The starting design was a 125-residue nanobody (VHH) modelled against a segment of a retrovirus-related Pol polyprotein from Elysia marginata. All structures were predicted, and computation rather than experiment decided whether a change strengthened, weakened or maintained binding.

Target sequence: MSYFDPSKPTDIIVDASPCGLGAILTQKGHVICYGSRALTQVESRYSQTEREMLAVVYGVEKFYMYLYGSKFTVTTDHKPLLGIVNSSKPCSTRFERWRLRLMPYEFNLGYSPGKLS

Starting nanobody: QVQLVESGGGSVQAGGSLRLSCAASGQTSGIDAYGWFRQAPGKEREGVAALEVDASPTYYADSVKGRFTVSLDNAKNTVYLQMNSLKPEDTALYYCAASEFPLDDGGDYELKIYWGQGTQVTVSA

The two are predicted to dock like this:
Amino acid sequence: MSYFDPSKPTDIIVDASPCGLGAILTQKGHVICYGSRALTQVESRYSQTEREMLAVVYGVEKFYMYLYGSKFTVTTDHKPLLGIVNSSKPCSTRFERWRLRLMPYEFNLGYSPGKLS
Amino acid sequence: QVQLVESGGGSVQAGGSLRLSCAASGQTSGIDAYGWFRQAPGKEREGVAALEVDASPTYYADSVKGRFTVSLDNAKNTVYLQMNSLKPEDTALYYCAASEFPLDDGGDYELKIYWGQGTQVTVSA
Repeated sequence: MSYFDPSKPTDIIVDASPCGLGAILTQKGHVICYGSRALTQVESRYSQTEREMLAVVYGVEKFYMYLYGSKFTVTTDHKPLLGIVNSSKPCSTRFERWRLRLMPYEFNLGYSPGKLS
Repeated sequence: QVQLVESGGGSVQAGGSLRLSCAASGQTSGIDAYGWFRQAPGKEREGVAALEVDASPTYYADSVKGRFTVSLDNAKNTVYLQMNSLKPEDTALYYCAASEFPLDDGGDYELKIYWGQGTQVTVSA
């Protein structure tokens, strides 16, 4: 049984691999919930950067009921994503659509090297 | 599409109990989570409790810690909120929500949220 405290800092740690997406909802290092799903056949052909952006979208949407109305941080181990998220230049229709899906949420995207090996 | 109908609200004295029900109907096979939310007069809607359909962890707001229990009867597509030791501060319109991730036209799974109409809970001192 997990208890969520909206007054505490909330972080979603996201990850992507060639076959799936993962997300962990945490508060001050304590795991509240985790989620994962397999990629569709279409999604499995996305680039690494596309899969990592999709993992951000997945994590934010998966935990909608916990994040409702709050500000939070999303942490990725894919550093190039920070530049893409902060850029105003369009890359592809897919990235622009994902940016629009994330617009209703208030969060910061951070980087943590967790999978360097 | 999914329709959610809440029931079980009413008036109760402080310290009492109520059990809310939320019946889901329509195309419910894709629902992956249910949540309970509440909105008191003059306040913003807030999350109360949630569960995932697939026997995953349940979640509760700190304000209801140890007093409320969310559960699911998957065969009936009905989620429950058992509310014990009720306080006047629990007075609110309680909403059920359900989520799914249908495949959109672009080939991505995209969040879809369904909301019920709400059921009133009033707790008198």

Residues are numbered sequentially along each chain, not by an antibody scheme. The nanobody met a largely helical surface with all three CDRs and part of its framework. Binder F37, R45, A50 and W115 lay against a patch formed by target M65 and Y68, while binder D32 and E52 paired with target K62. CDR2 and the framework after it reached the target's N-terminal loop and Y66. CDR3 ran from target E61 and Y64 to the basic pair R97 and R101. Each design was compared with the template, meaning the best design up to that point, initially the starting nanobody.

When the binder was edited by E110D, it was predicted to bind far less strongly. In the template, this CDR3 glutamate lay against target R101. Aspartate keeps the charge but is one methylene shorter, so reach may have mattered here. The variant had no reliable pose in which to check this.

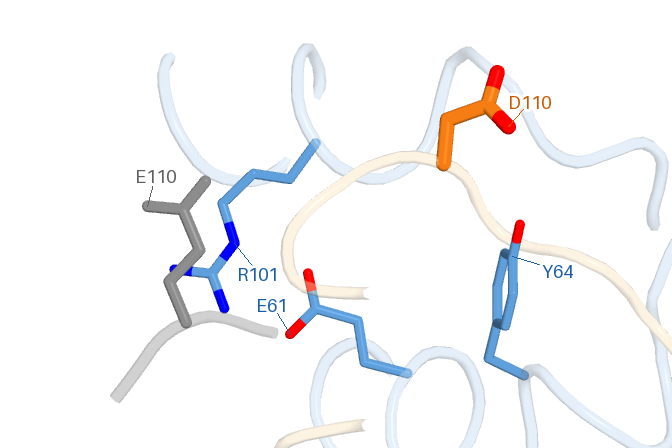
E110D overlaid on the template pose near target E61, Y64 and R101, with the old side chain in gray, the new one in orange and target residues in blue. These views use one predicted model apiece and draw its polar contacts as dashes; the text follows the consensus of the predictions, so the two can differ.

Introducing G35L/L111W brought a steep decline in predicted binding. Binder G35 in CDR1 had only grazed target M65, while L111 in CDR3 had rested on target E61 and Y64 and made a backbone hydrogen bond to E61. Both replacements added bulk and may have crowded the interface, but the complex could not be modelled with confidence, and their effects were not separable.

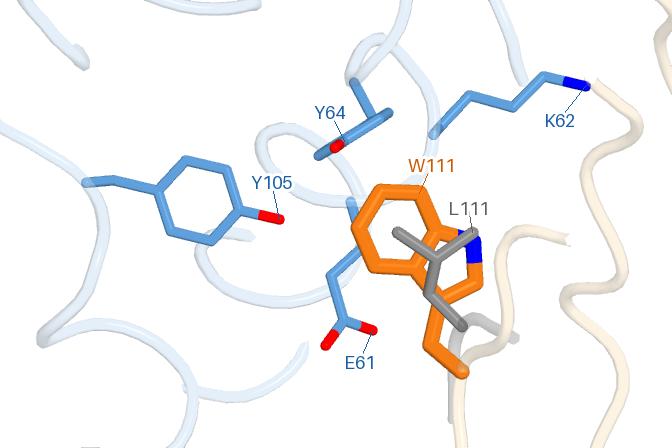
L111W overlaid on the template pose beside target E61, K62, Y64 and Y105.

Predicted binding by the L111I/I113E variant trailed that of the template by a wide margin. Both original CDR3 side chains had contacted target Y64. Isoleucine moves the branch point of residue 111 next to the backbone, and glutamate puts a charge where a hydrocarbon had met an aromatic ring. Either could have disturbed the fit, and no dependable arrangement emerged.

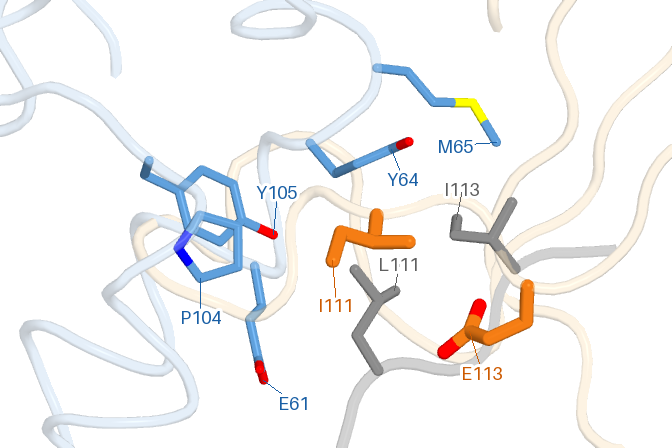
L111I/I113E overlaid on the template pose with target E61, Y64, M65, P104 and Y105.

With D104Y/E110Q, the nanobody was expected to bind much more weakly. Binder D104 had formed salt bridges with target R97 and R101, and E110 had also touched R101. Removing both CDR3 charges plausibly made the loop a poorer match for these arginines, although the bulk of tyrosine could have contributed. The variant's placement remained uncertain.

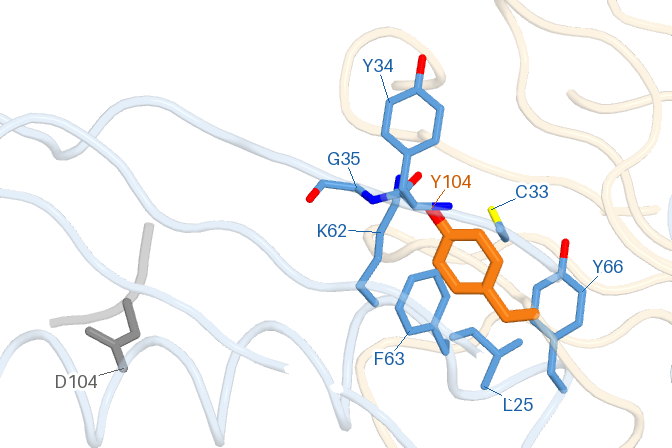
D104Y overlaid on the template pose, with target residues including C33, K62, F63 and Y66.

Introducing Y59F/I113V improved predicted binding, and this design became the template. In CDR2, binder Y59 had contacted target Y66, whereas F59 contacted both Y66 and F4. Losing the hydroxyl may have let the ring settle better among these aromatic residues. In CDR3, the smaller V113 kept the contact that isoleucine had made with target Y64. The new contact was at position 59, but the gain could be assigned only to the pair.

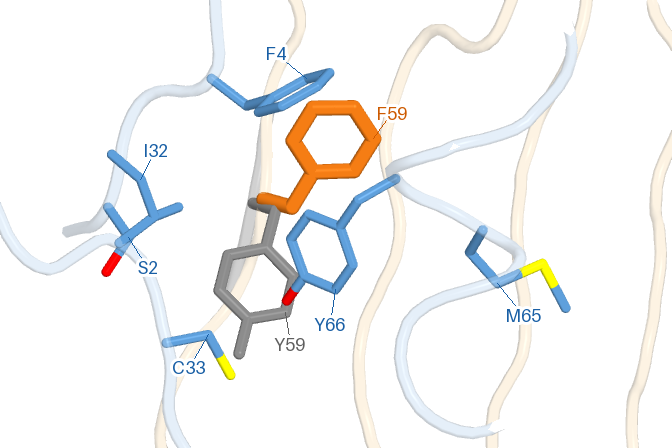
Y59F among target S2, F4, I32, C33, M65 and Y66.

Modelled binding by the L111A variant fell far below that of the new template, and no credible pose was found. Leucine had covered target E61 and Y64, a surface that the methyl group of alanine could hardly reach. As a single replacement, this suggested that the leucine side chain itself supported the interface.

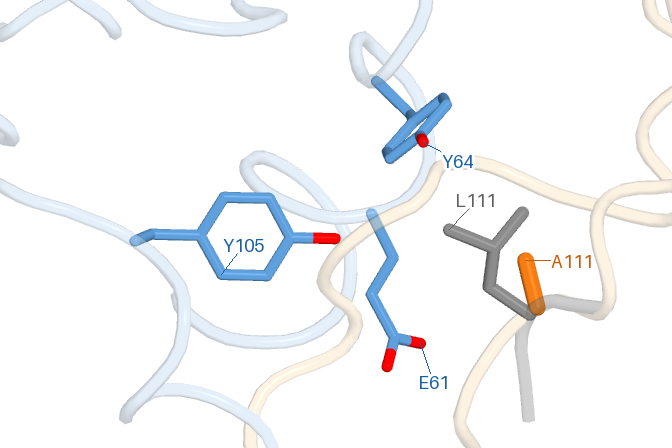
L111A overlaid on the template pose near target E61, Y64 and Y105.

Once edited by G35M, the binder was predicted to hold the target much less strongly. The template's glycine made only marginal contact with target M65, and the variant could not be placed reliably. That marginal contact evidently did not signal usable space. A long side chain may have obstructed the target or disturbed the nanobody's own packing, which would also fit the earlier design containing G35L.

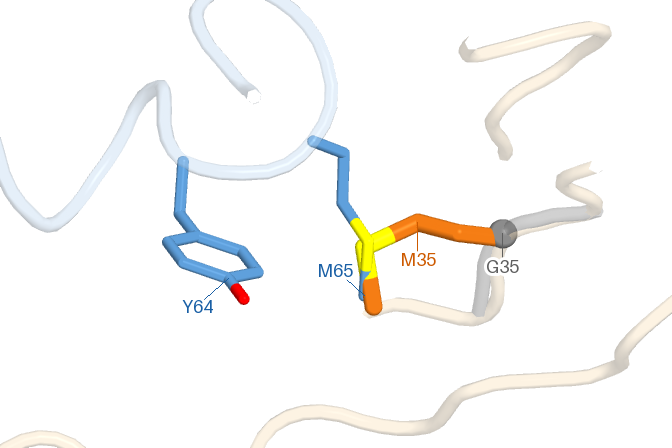
G35M overlaid on the template pose beside target Y64 and M65.

The replacement G106Y produced a gain in computed binding and was carried forward. This CDR3 glycine had made no consistent contact with the target, whereas tyrosine lay against target R97. An aromatic ring can associate favorably with arginine through stacking and cation–π attraction, which may explain the gain. Nearby, binder D108 recovered a hydrogen bond to target Y46 that had been present in the starting design, but gave up its salt bridge with target R101.

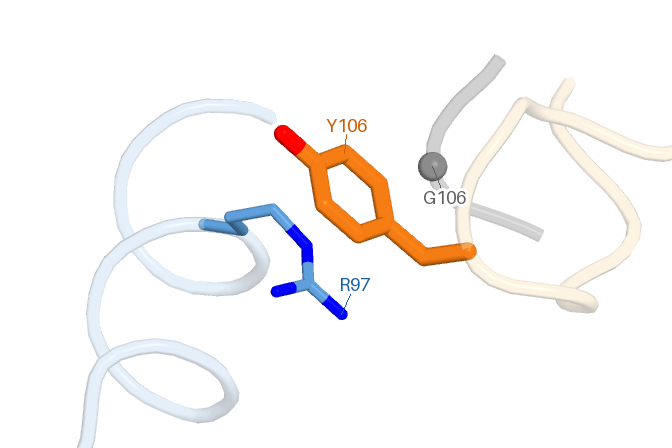
G106Y next to target R97.

Predicted binding by the A97Y variant lagged far behind that of the template. Binder A97, at the base of CDR3, had rested on target M65, and tyrosine still did so. Elsewhere, the salt bridge between binder D32 and target K62 disappeared. The large ring may have shifted the surrounding residues, but the contacts alone did not account for so large a decline.

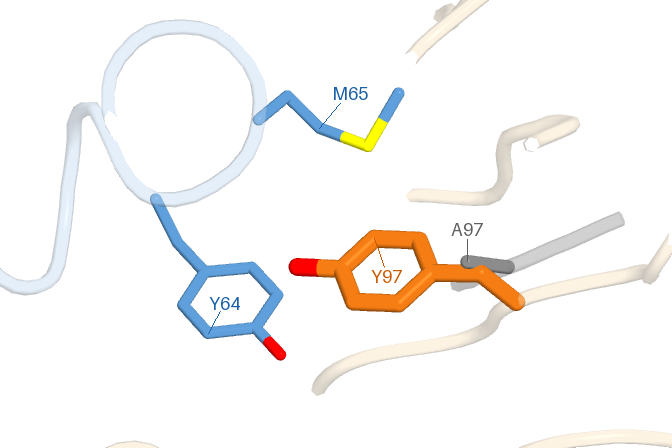
A97Y beside target Y64 and M65.

When it carried D32F, the nanobody was expected to bind far less well. The CDR1 aspartate had paired with target K62, and phenylalanine could not supply that charge. It also placed a large nonpolar ring at a polar site. Without a trustworthy model of the complex, the lost charge and the added bulk could not be told apart.

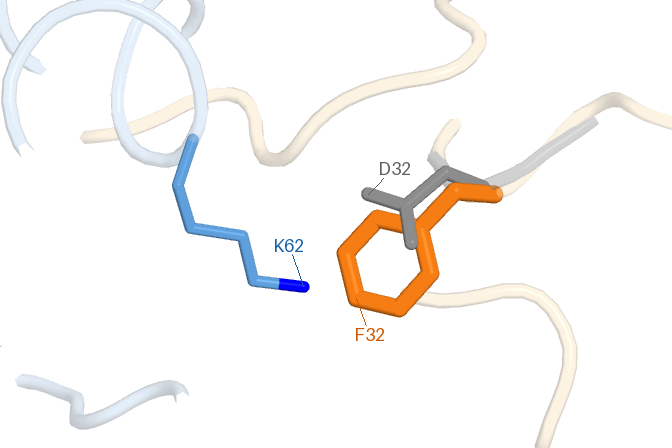
D32F overlaid on the template pose near target K62.

Introducing Y34W gave no appreciable shift in predicted binding, and the template was retained. Both tyrosine and tryptophan at this CDR1 position only skimmed target M65, so the larger ring added little. The salt bridge from binder D32 to target K62 was again absent, this time without evident cost. Its loss was therefore unlikely to be the whole explanation for A97Y or D32F.

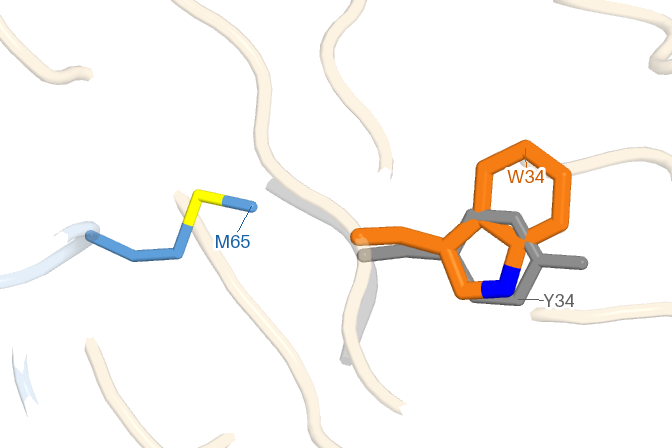
Y34W near target M65.

Computed binding by the L111N variant was much weaker than that of the template, with no well-defined pose. Leucine had lain on target E61 and Y64, with its backbone hydrogen-bonded to E61. Asparagine is of broadly similar size but ends in a polar amide, suggesting that the site required nonpolar surface as well as volume.

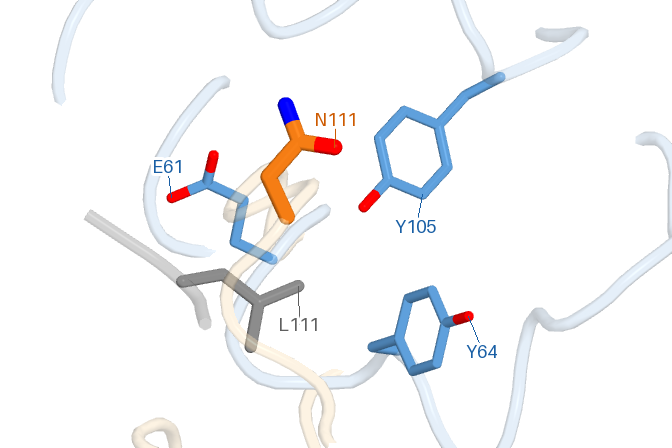
L111N overlaid on the template pose with target E61, Y64 and Y105.

Edited by L111A, now in the presence of Y106, the binder was predicted to bind far less strongly. Shortening the side chain again left no convincing pose. The added tyrosine contact with target R97 apparently could not make up for removing leucine from target E61 and Y64.

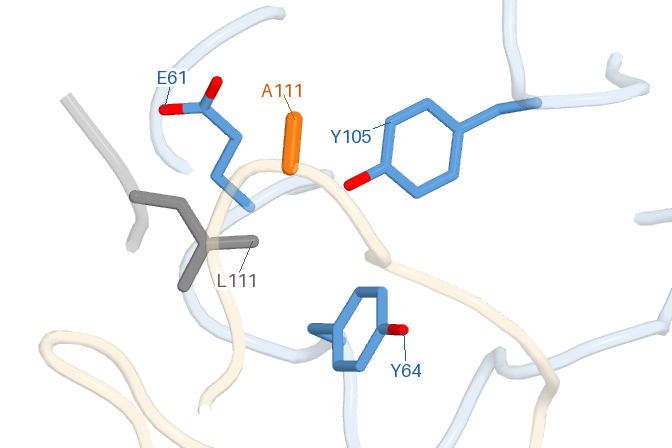
L111A in the Y106 background, overlaid on the template pose near target E61, Y64 and Y105.

Making the replacement D108E raised predicted binding, and this variant became the template. The CDR3 aspartate had hydrogen-bonded to target Y46 and W98 and formed a salt bridge with R97, while sitting close to the like charge of target E43. Glutamate kept those hydrogen bonds, paired with both R97 and R101, and fitted against E43, Y46 and W98. Its extra methylene probably let the carboxylate reach both arginines while adding contact surface. Elsewhere, binder Y60 regained contact with target Y3, and binder E110 formed a salt bridge with target R101, although it also came near the negative charge of target E61.

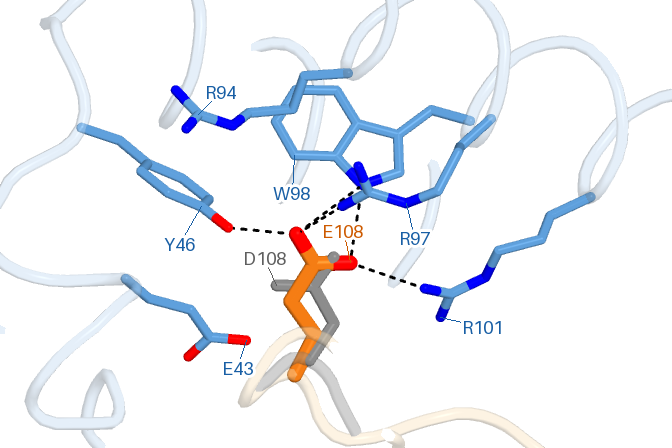
D108E among target E43, Y46, R94, R97, W98 and R101.

In the E108 background, modelled binding by the L111A variant fell well short of the template's. The leucine had still been lying on target E61 and Y64, and its truncation again left the complex unresolved. Better pairing with the target's arginines did not appear to relieve the dependence on this side chain.

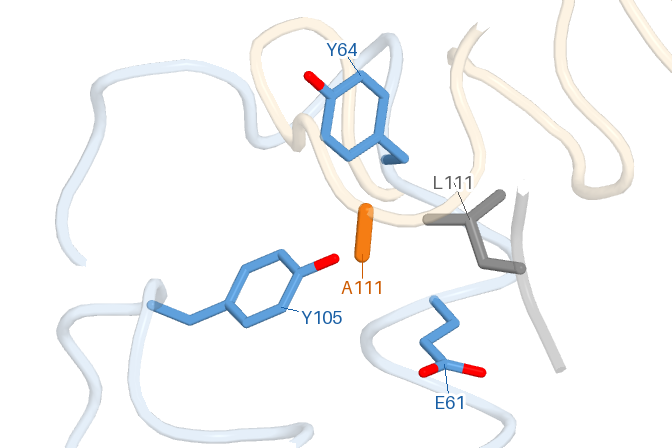
L111A in the E108 background, overlaid on the template pose near target E61, Y64 and Y105.

With Y106W, the nanobody was expected to bind much less tightly. Tyrosine had rested against target R97, and tryptophan can in principle interact with arginine in the same way. Aromatic character alone thus seemed insufficient. The larger indole or the missing hydroxyl may have been responsible, but there was no reliable structure to settle the question.

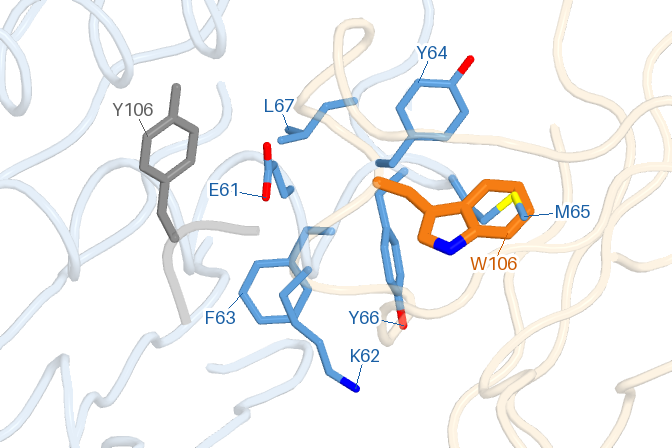
Y106W overlaid on the template pose, with target residues E61 through L67.

Introducing F59Y/V113A caused a large drop in predicted binding and left the pose uncertain. Binder F59 had contacted target F4, P6 and Y66, and V113 had contacted target Y64. The design restored a hydroxyl within a mostly nonpolar cluster and trimmed a hydrophobic side chain. Because Y59 had been compatible with binding in the starting model, alanine was the more likely cause, though neither replacement was tested alone.

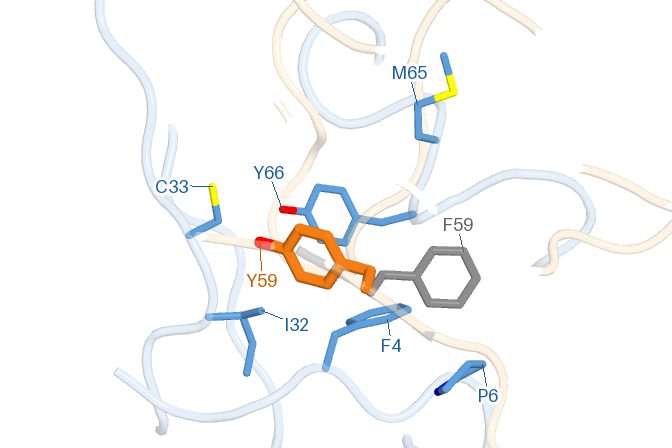
F59Y overlaid on the template pose among target F4, P6, I32, C33, M65 and Y66.

Predicted binding by the Y109W variant was far poorer than that of the template. This CDR3 tyrosine had lain against target R37 and T40, with a backbone hydrogen bond to target R101. The broader indole may have been a poor fit there, or may have distorted the loop between binder E108 and E110. No confidently placed complex was obtained.

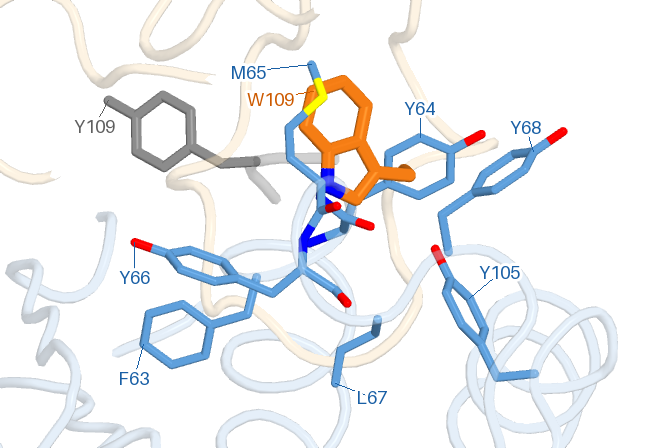
Y109W overlaid on the template pose, with target residues F63 through Y68 and Y105.

The best design overall carried Y59F/G106Y/D108E/I113V. It was predicted to bind far better than the starting nanobody, and its interface was modelled with confidence.

Final nanobody: QVQLVESGGGSVQAGGSLRLSCAASGQTSGIDAYGWFRQAPGKEREGVAALEVDASPTFYADSVKGRFTVSLDNAKNTVYLQMNSLKPEDTALYYCAASEFPLDDYGEYELKVYWGQGTQVTVSA

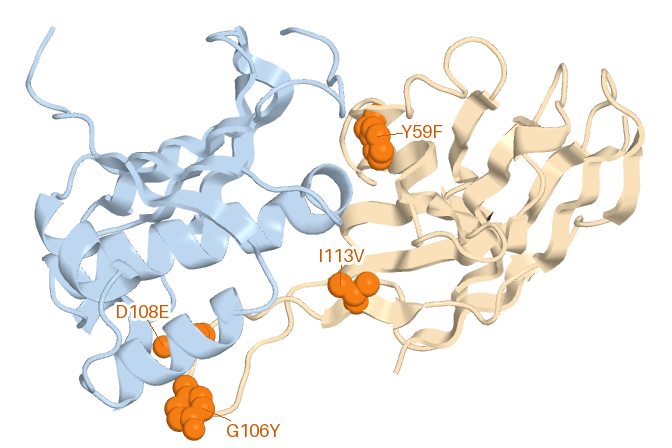
The final complex, with the target in pale blue, the binder in pale orange and side chains that differ from the start as orange spheres.

Taken together, the predictions favored an acidic and aromatic CDR3 against the target's basic patch. Binder position 108 did best with glutamate, which reached target R97 and R101 while hydrogen-bonding to Y46 and W98. Glutamate was also preferred at 110, beside target R101, and tyrosine at both 106, on target R97, and 109, on target R37 and T40. On the neighboring surface, the models favored leucine at 111 over target E61 and Y64. Phenylalanine at 59, against target F4, P6 and Y66, and valine at 113, against target Y64, were favored as a pair. Binder F37, R45 and W115 covered the patch around target M65 and Y68 in the final model but were never varied.

The predictions argued against enlarging binder G35 or A97 near target M65, placing tryptophan at 106 or 109, shortening E110, replacing D32 with phenylalanine, and making residue 111 small or polar. Designs that neutralized D104 and E110 together, or that included glutamate or alanine at 113, also fared poorly, although those replacements were not isolated.